# A minibinder interface on a bacterial anti-sigma factor antagonist

Target, a bacterial anti-sigma factor antagonist: MTNYQSRLRIKKVDDVTRVEFIDRNILDEGNIQAIGEEITDLIDQETVPKLLISFANVDHLSSSALGTLITISRRVKNRGGELRLSDIDPQIYDVFVITRLNKIFDIHETSEDAIKSFQA

Starting 69-residue minibinder: NNEEERNRFIFKDLKEALKEIAKHLKEDPNDEEYREVFKELLGDLFELAKYLNEETREEFRELLREVFQ

Folding the sequences together gives this model.
Amino acid sequence: MTNYQSRLRIKKVDDVTRVEFIDRNILDEGNIQAIGEEITDLIDQETVPKLLISFANVDHLSSSALGTLITISRRVKNRGGELRLSDIDPQIYDVFVITRLNKIFDIHETSEDAIKSFQA
Amino acid sequence: NNEEERNRFIFKDLKEALKEIAKHLKEDPNDEEYREVFKELLGDLFELAKYLNEETREEFRELLREVFQ
């Protein structure tokens, strides 16, 4: 991956890779393909990825972003890894409920709770 | 008008979810969790279709052809 203008803030917490978005509109259609590729690269760097995606700075979620999240989930699962989502604003959470994706994704209120959930 | 636009936004979200769920089920047909979600999404889409304009209903028909061949 090039270091030219990453759209993500990435931090390792123990063996968990925590991903945050830099811009509140980052999951709009214009950015979603690049975001998906960057996250996919992170997944592929680990044999058994433990990934946390925080939505703390996200106030909009495009329909394309939903598809990308499902693709990310499948890729993590195929490598035997685990995915958690956290810090989802209530208005955005309603989209997960409407699409039934709240049944697919392991969603936690805070990043701290999500990190703890990997310690089972 | 506002309700019609809201329904189109919901349709776009349901469409994307259904397409990706269907792709997963093609690879893992016995995934019970995804099968249940697929059935629920399809039911939601059929119910929503009662309130869609003609253009969006045609998109729904194309989605069904894509998902079911």
């Amino acid at each position: 991956m090039t270091n030219y203008q990453s759209r993500l803030r990435i931090k390792k917490v123990d063996d968990v890779t925590r991903v945050e978005f830099i811009d509140r509109n980052i999951l709009d259609e214009g950015n979603i393909q690049a975001i998906g590729e960057e996250i996919t690269d992170l997944i592929d760097q680990e044999t058994v990825p433990k990934l946390l995606i925080s939505f703390a700075n996200v106030d909009h979620l495009s329909s394309s972003a939903l598809g990308t999240l499902i693709t990310i989930s499948r890729r993590v699962k195929n490598r035997g890894g685990e995915l958690r989502l956290s810090d989802i604003d209530p208005q955005i959470y309603d989209v997960f409920v409407i699409t039934r994706l709240n049944k697919i994704f392991d969603i936690h209120e805070t990043s701290e709770d999500a990190i703890k959930s990997f310690q089972a | 008008n506002n309700e019609e636009e809201r329904n189109r936004f919901i349709f776009k979200d349901l469409k994307e979810a259904l397409k990706e769920i269907a792709k997963h089920l093609k690879e893992d047909p016995n995934d019970e969790e995804y099968r249940e979600v697929f059935k629920e999404l399809l039911g939601d889409l059929f119910e929503l279709a009662k309130y869609l304009n003609e253009e969006t209903r045609e998109e729904f028909r194309e989605l069904l052809r894509e998902v079911f061949q």

The site was a largely helical face of the target, with hydrophobic residues such as Leu66, Ile70, Ile98 and Ile104 bordered by Ser63 and the basic Arg74, Lys77, Arg100 and Lys103. Helices 1 and 2 of the binder lay against it. All structures and binding effects described here were computed, not measured. Each variant was made from the best design so far, and all mutations were in the binder.

## Around target Ile104 and Ser63

The first variant, Tyr34→Phe, altered a helix 2 ring that packed on target Ile104. Carrying it, the binder was predicted to be unchanged in binding, and the starting design was retained. Phenylalanine kept the packing, suggesting that the hydroxyl added little.

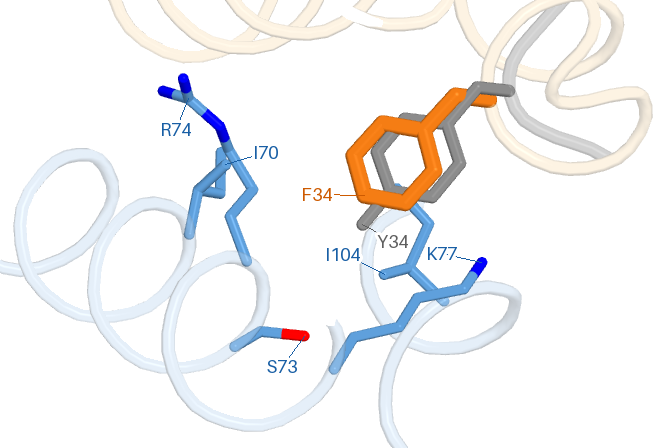
Tyr34→Phe near target Ile104, with the old side chain gray, the new one orange and target residues blue. Each close-up shows one of several predicted models, with close polar atoms joined by dashes; a bond that most other predictions lack is treated as absent in the text.

Asp13→Tyr replaced a helix 1 residue that hydrogen-bonded to target Ser63 and packed on Leu66. The binding outlook was positive, and this became the best design so far. Tyrosine hydrogen-bonded to the backbone of target Leu61 and packed on Ser62, Ser63, Leu66 and Val95, while binder Glu20 gained a salt bridge to target Arg74. The ring probably covered nonpolar surface that a short, charged side chain could not.

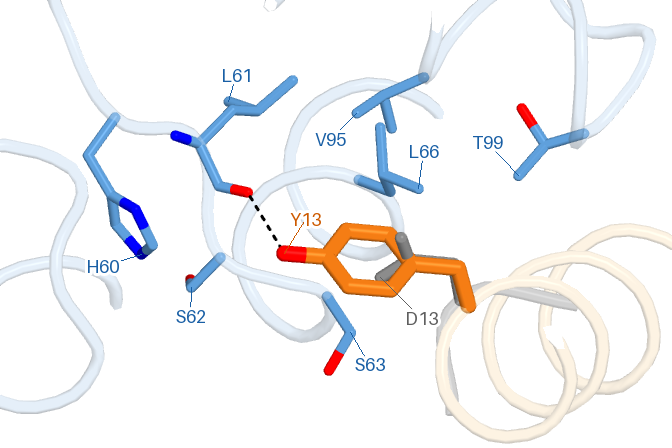
Asp13→Tyr among target Leu61, Ser62, Ser63, Leu66 and Val95.

## The target's arginines

Glu4→Lys and His24→Ser were made together in helix 1, where Glu4 had no steady contact and His24 packed on target Arg74. The pair strengthened modelled binding and was carried forward. Lys4 also lacked a steady partner, but Ser24 added a hydrogen bond to Arg74. That arginine lost its salt bridge with binder Glu20, formed one with Asp28 and packed against Glu27. Binder Ile21 gained packing on target Leu101, and Tyr13 lost it on Leu66. Serine may have let the arginine settle among polar partners, although neither mutation was tested alone.

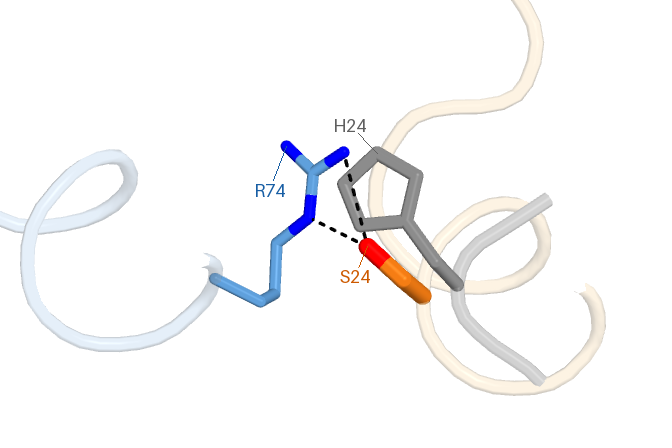
His24→Ser beside target Arg74.

Glu16→Asn and Asp44→Tyr changed a helix 1 residue resting on target Ser63 and a helix 2 residue salt-bridged to target Arg100. If tested, this variant would be expected to fall behind the best design so far, so it was dropped. Asn16 hydrogen-bonded to the side chain and backbone of Ser63, but binder Lys12 lost its packing there, and Tyr44 merely packed on Arg100. Losing the charge pair was a plausible cause, though not an isolated one.

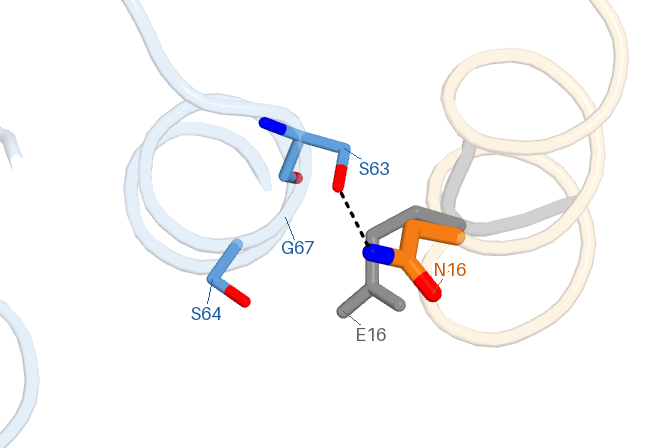
Glu16→Asn near target Ser63, Ser64 and Gly67.

## Along the binder's helix 1

Ile10→Thr altered a residue that only grazed target Ile98. Against the best design so far, it likely tied on binding and was not kept. Threonine made similarly faint contact, so little seemed to depend on this position.

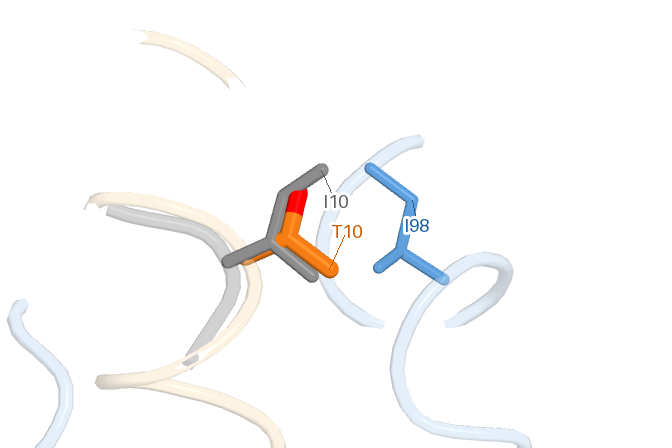
Ile10→Thr beside target Ile98.

Leu14→Arg was combined with Glu20→Gly. Leu14 had packed on target Thr99, while Glu20 packed on Gly67 and Ile70 and hydrogen-bonded to Thr71. The variant was predicted to be a better binder and became the best design so far. Arg14 kept the Thr99 packing and hydrogen-bonded to the backbone of Ile98, whereas Gly20 scarcely reached Ile70. Binder Ile10, Tyr13 and Ala17 gained packing on target Ile98, Leu66 and Leu101, respectively, while Ser24 stopped packing on Arg74. The new hydrogen bond, a closer fit of the helix without the glutamate, or both could have accounted for the gain.

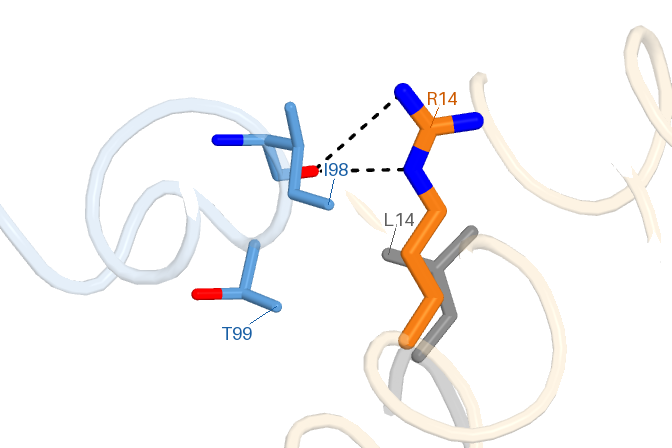
Leu14→Arg beside target Ile98 and Thr99.

Ser24→Val removed a hydroxyl that hydrogen-bonded to target Arg74. With this mutation, predicted binding was about the same, and serine was retained. Valine packed on Arg74, but binder Ile21 lost its contact with target Ile70, and Glu27 its packing on Arg74 and hydrogen bond to Asn78. The contacts did not explain why these losses were tolerated.

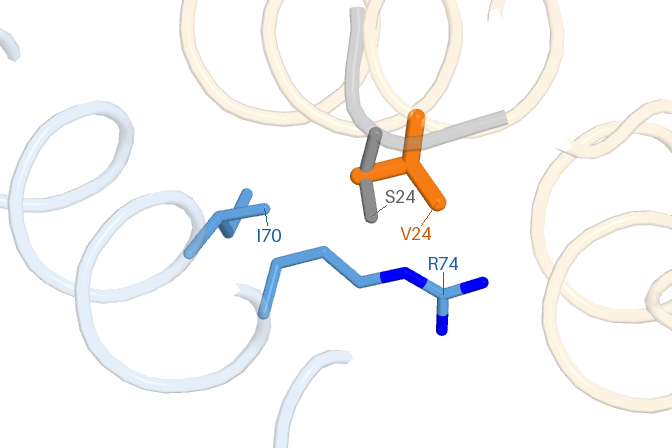
Ser24→Val near target Ile70 and Arg74.

## The target's basic rim and Ile104

Glu40→Asp shortened a helix 2 residue that packed on target Arg100 and formed salt bridges with it and Lys103. The binding outlook was neutral, and the mutation was set aside. Aspartate kept the Arg100 contacts but lost Lys103, suggesting that the lysine bridge was dispensable.

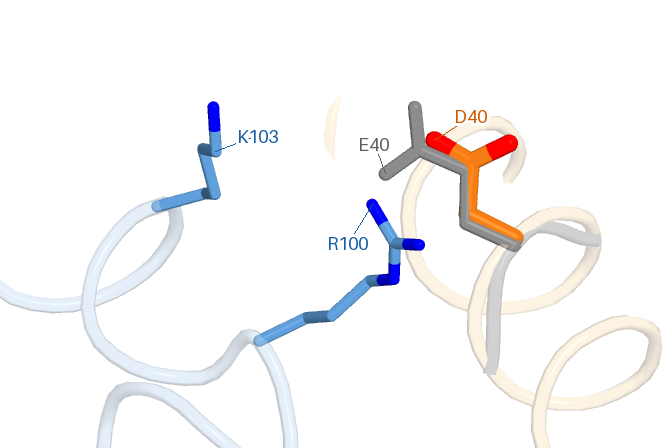
Glu40→Asp near target Arg100 and Lys103.

Ile21→Val was paired with Tyr34→Phe. Ile21 packed on target Ile70, Leu101 and Ile104, and Tyr34 by now hydrogen-bonded to Ser73 as well as packing on Ile104. The pair left modelled binding as it was and was not adopted. Valine only brushed the hydrophobic patch, and phenylalanine kept just the Ile104 packing. The rest of the interface apparently tolerated a looser fit here.

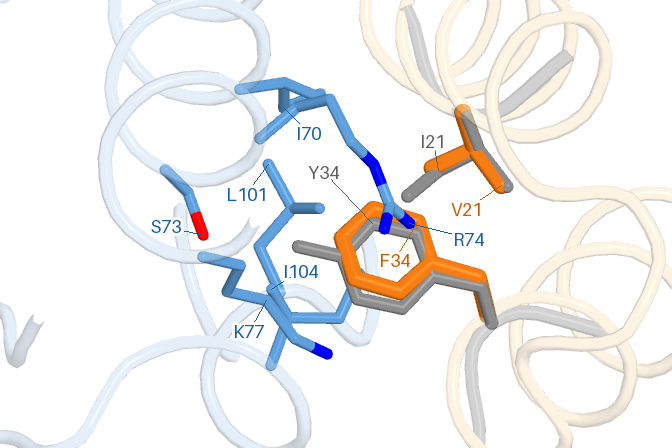
Ile21→Val and Tyr34→Phe near target Ile70, Ser73, Leu101 and Ile104.

Ile21→Val then shrank the same hydrophobic contact alongside Glu33→Ile, at a helix 2 residue lying faintly against target Lys77, Lys103 and Ile104. This variant was expected to come out level with the best design so far, which stood. Both new side chains made only marginal contact, and binder Val37 gained packing on target Lys103. Position 33 was probably too peripheral for a hydrophobic residue to help.

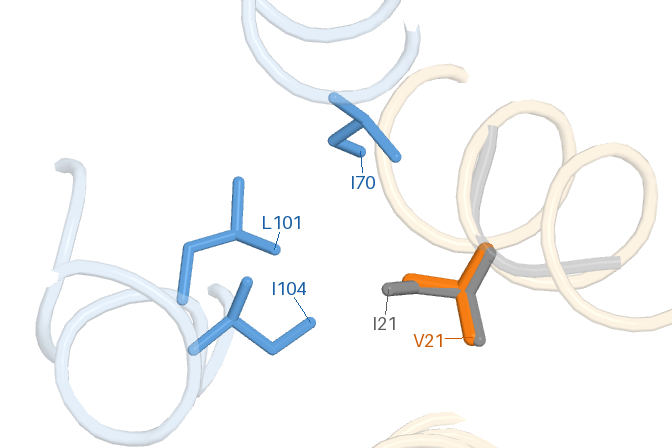
Ile21→Val facing target Ile70, Leu101 and Ile104.

Lys23→Ala, at a helix 1 residue grazing target Thr71, was combined with Glu40→Asp at the bridge to Arg100 and Lys103. The result was a predicted tie on binding, and neither was kept. Ala23 had no steady contact, and Asp40 again held only Arg100, consistent with both lost contacts being minor.

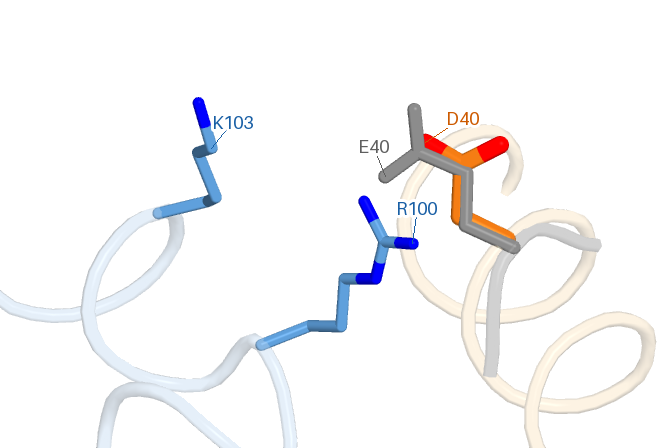
Glu40→Asp beside target Arg100 and Lys103.

Glu27→Val and Tyr34→His replaced residues that hydrogen-bonded to target Asn78 and Ser73 and packed on Arg74 and Ile104, respectively. The variant was likely on par in binding with the best design so far and was not retained. Both hydrogen bonds disappeared, but the packing persisted and His34 hydrogen-bonded to Arg74. Binder Asp28 and Asp31 also packed on that arginine, and Glu33 formed a salt bridge with target Lys77. These new contacts may have offset the losses.

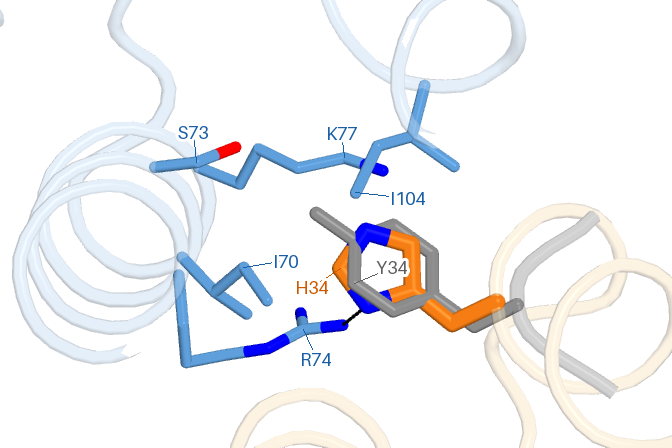
Tyr34→His near target Ser73, Arg74, Lys77 and Ile104.

## From target Thr99 to Ile70 and their surroundings

Gly20→Ile and Leu41→Tyr changed a helix 1 residue just reaching target Ile70 and a helix 2 residue packed on Thr99. Carrying both, the binder was predicted to be severely impaired in binding, and the variant was discarded. It could not be placed on the target with confidence, so no new contacts could be assigned. Added bulk at either position may have prevented the helices from seating.

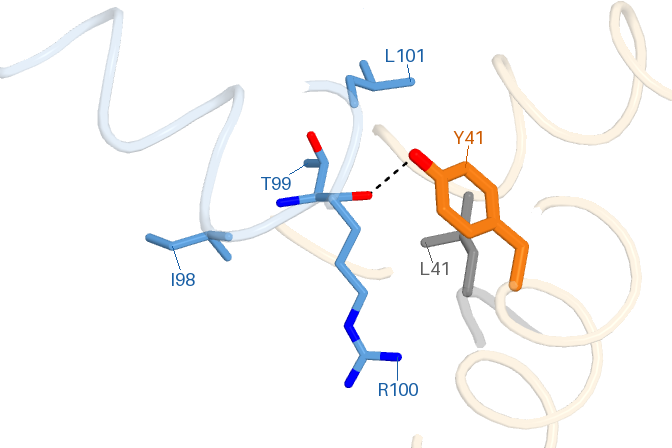
Leu41→Tyr near target Ile98, Thr99, Arg100 and Leu101.

Glu16→His and Tyr34→Asn altered the packing on target Ser63 and the ring contacting Ser73 and Ile104. The binding outlook was neutral, leaving the best design so far in place. His16 hydrogen-bonded to Ser63 and packed on it and Ser64, while Asn34 only skimmed Arg74, Lys77 and Ile104. Binder Asp28 gained packing on target Arg74, and Ile21 lost it on Ile70. Either the effects cancelled or both were small.

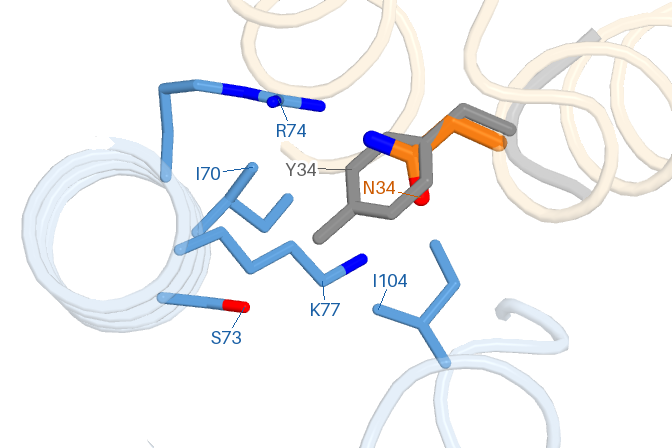
Tyr34→Asn near target Ser73, Arg74, Lys77 and Ile104.

Tyr34→Val and Leu41→Ala trimmed helix 2 where it met target Ser73, Ile104 and Thr99. Together they left predicted binding essentially unchanged and were not carried forward. Val34 barely reached Arg74, as did Ala41 with Thr99 and Arg100. Binder Glu33 gained a salt bridge to target Lys77, while Ile21 lost its packing on Ile70 and Glu27 its hydrogen bond to Asn78. Neither large side chain therefore appeared essential.

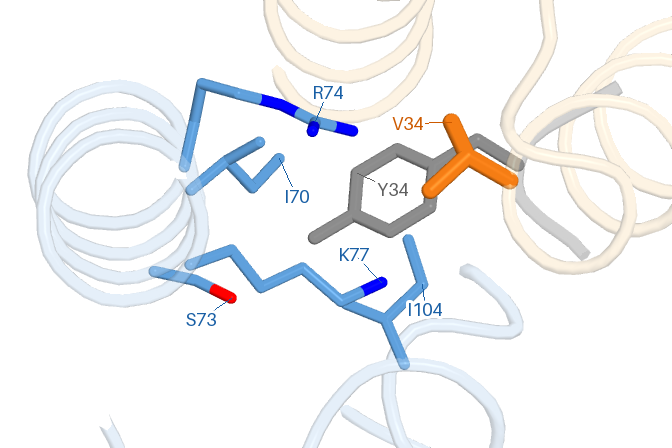
Tyr34→Val near target Ser73, Arg74 and Ile104.

Tyr34→Phe and Glu40→Asp jointly altered the contacts with target Ser73 and Ile104 and with Arg100 and Lys103. The variant was expected to bind on a level with the best design so far and was not adopted. The Ser73 hydrogen bond and Lys103 salt bridge were lost while the other contacts remained, suggesting that the two were dispensable even together.

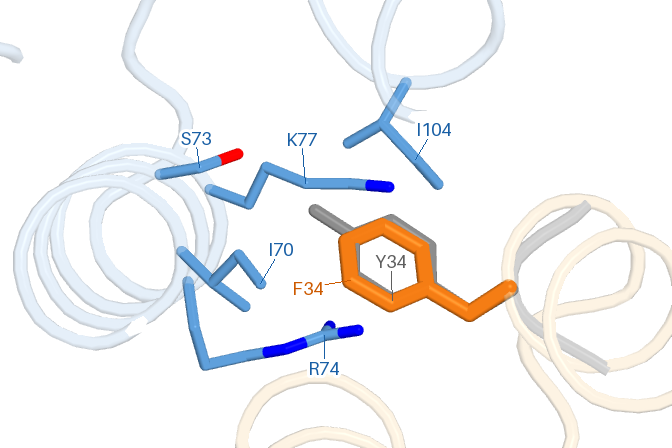
Tyr34→Phe near target Ser73 and Ile104.

## The whole interface

The best design overall carried Glu4→Lys, Asp13→Tyr, Leu14→Arg, Glu20→Gly and His24→Ser. It was predicted to bind far better than the starting design, with a confidently modelled interface.

Final sequence: NNEKERNRFIFKYRKEALKGIAKSLKEDPNDEEYREVFKELLGDLFELAKYLNEETREEFRELLREVFQ

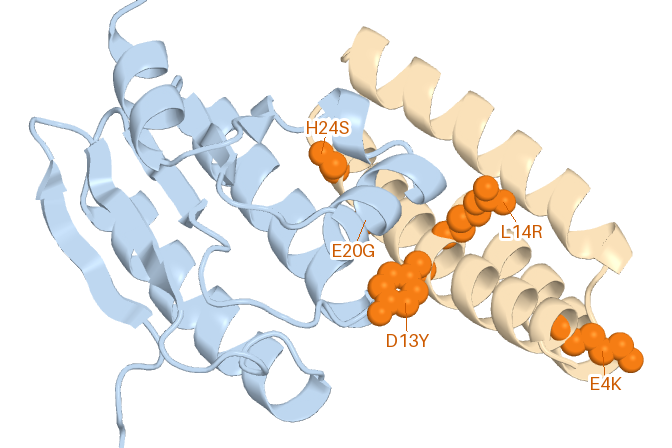
The final complex, with the target pale blue, the binder pale orange and side chains that differ from the start as orange spheres.

The predictions favored an interface carried largely by the binder's helix 1. Tyrosine at position 13, covering target Leu66 and Val95 and bonding to the Leu61 backbone, was the only gain traced to a single mutation. Arginine at 14, reaching the target's Ile98 backbone, was favored together with glycine at 20. Serine at 24, beside target Arg74, was favored together with Lys4, although valine served about as well. Binder Ala17 and Ile21 supplied nonpolar packing around target Leu101, and valine was tolerated at 21.

Acidic residues at binder positions 28, 31, 40 and 44 matched the target's basic rim, with either acid acceptable at 40. Position 34 accepted aromatic, polar and smaller side chains, and 41 tolerated alanine. The predictions argued against replacing Asp44 with tyrosine alongside Glu16→Asn, and most strongly against enlarging positions 20 and 41 together.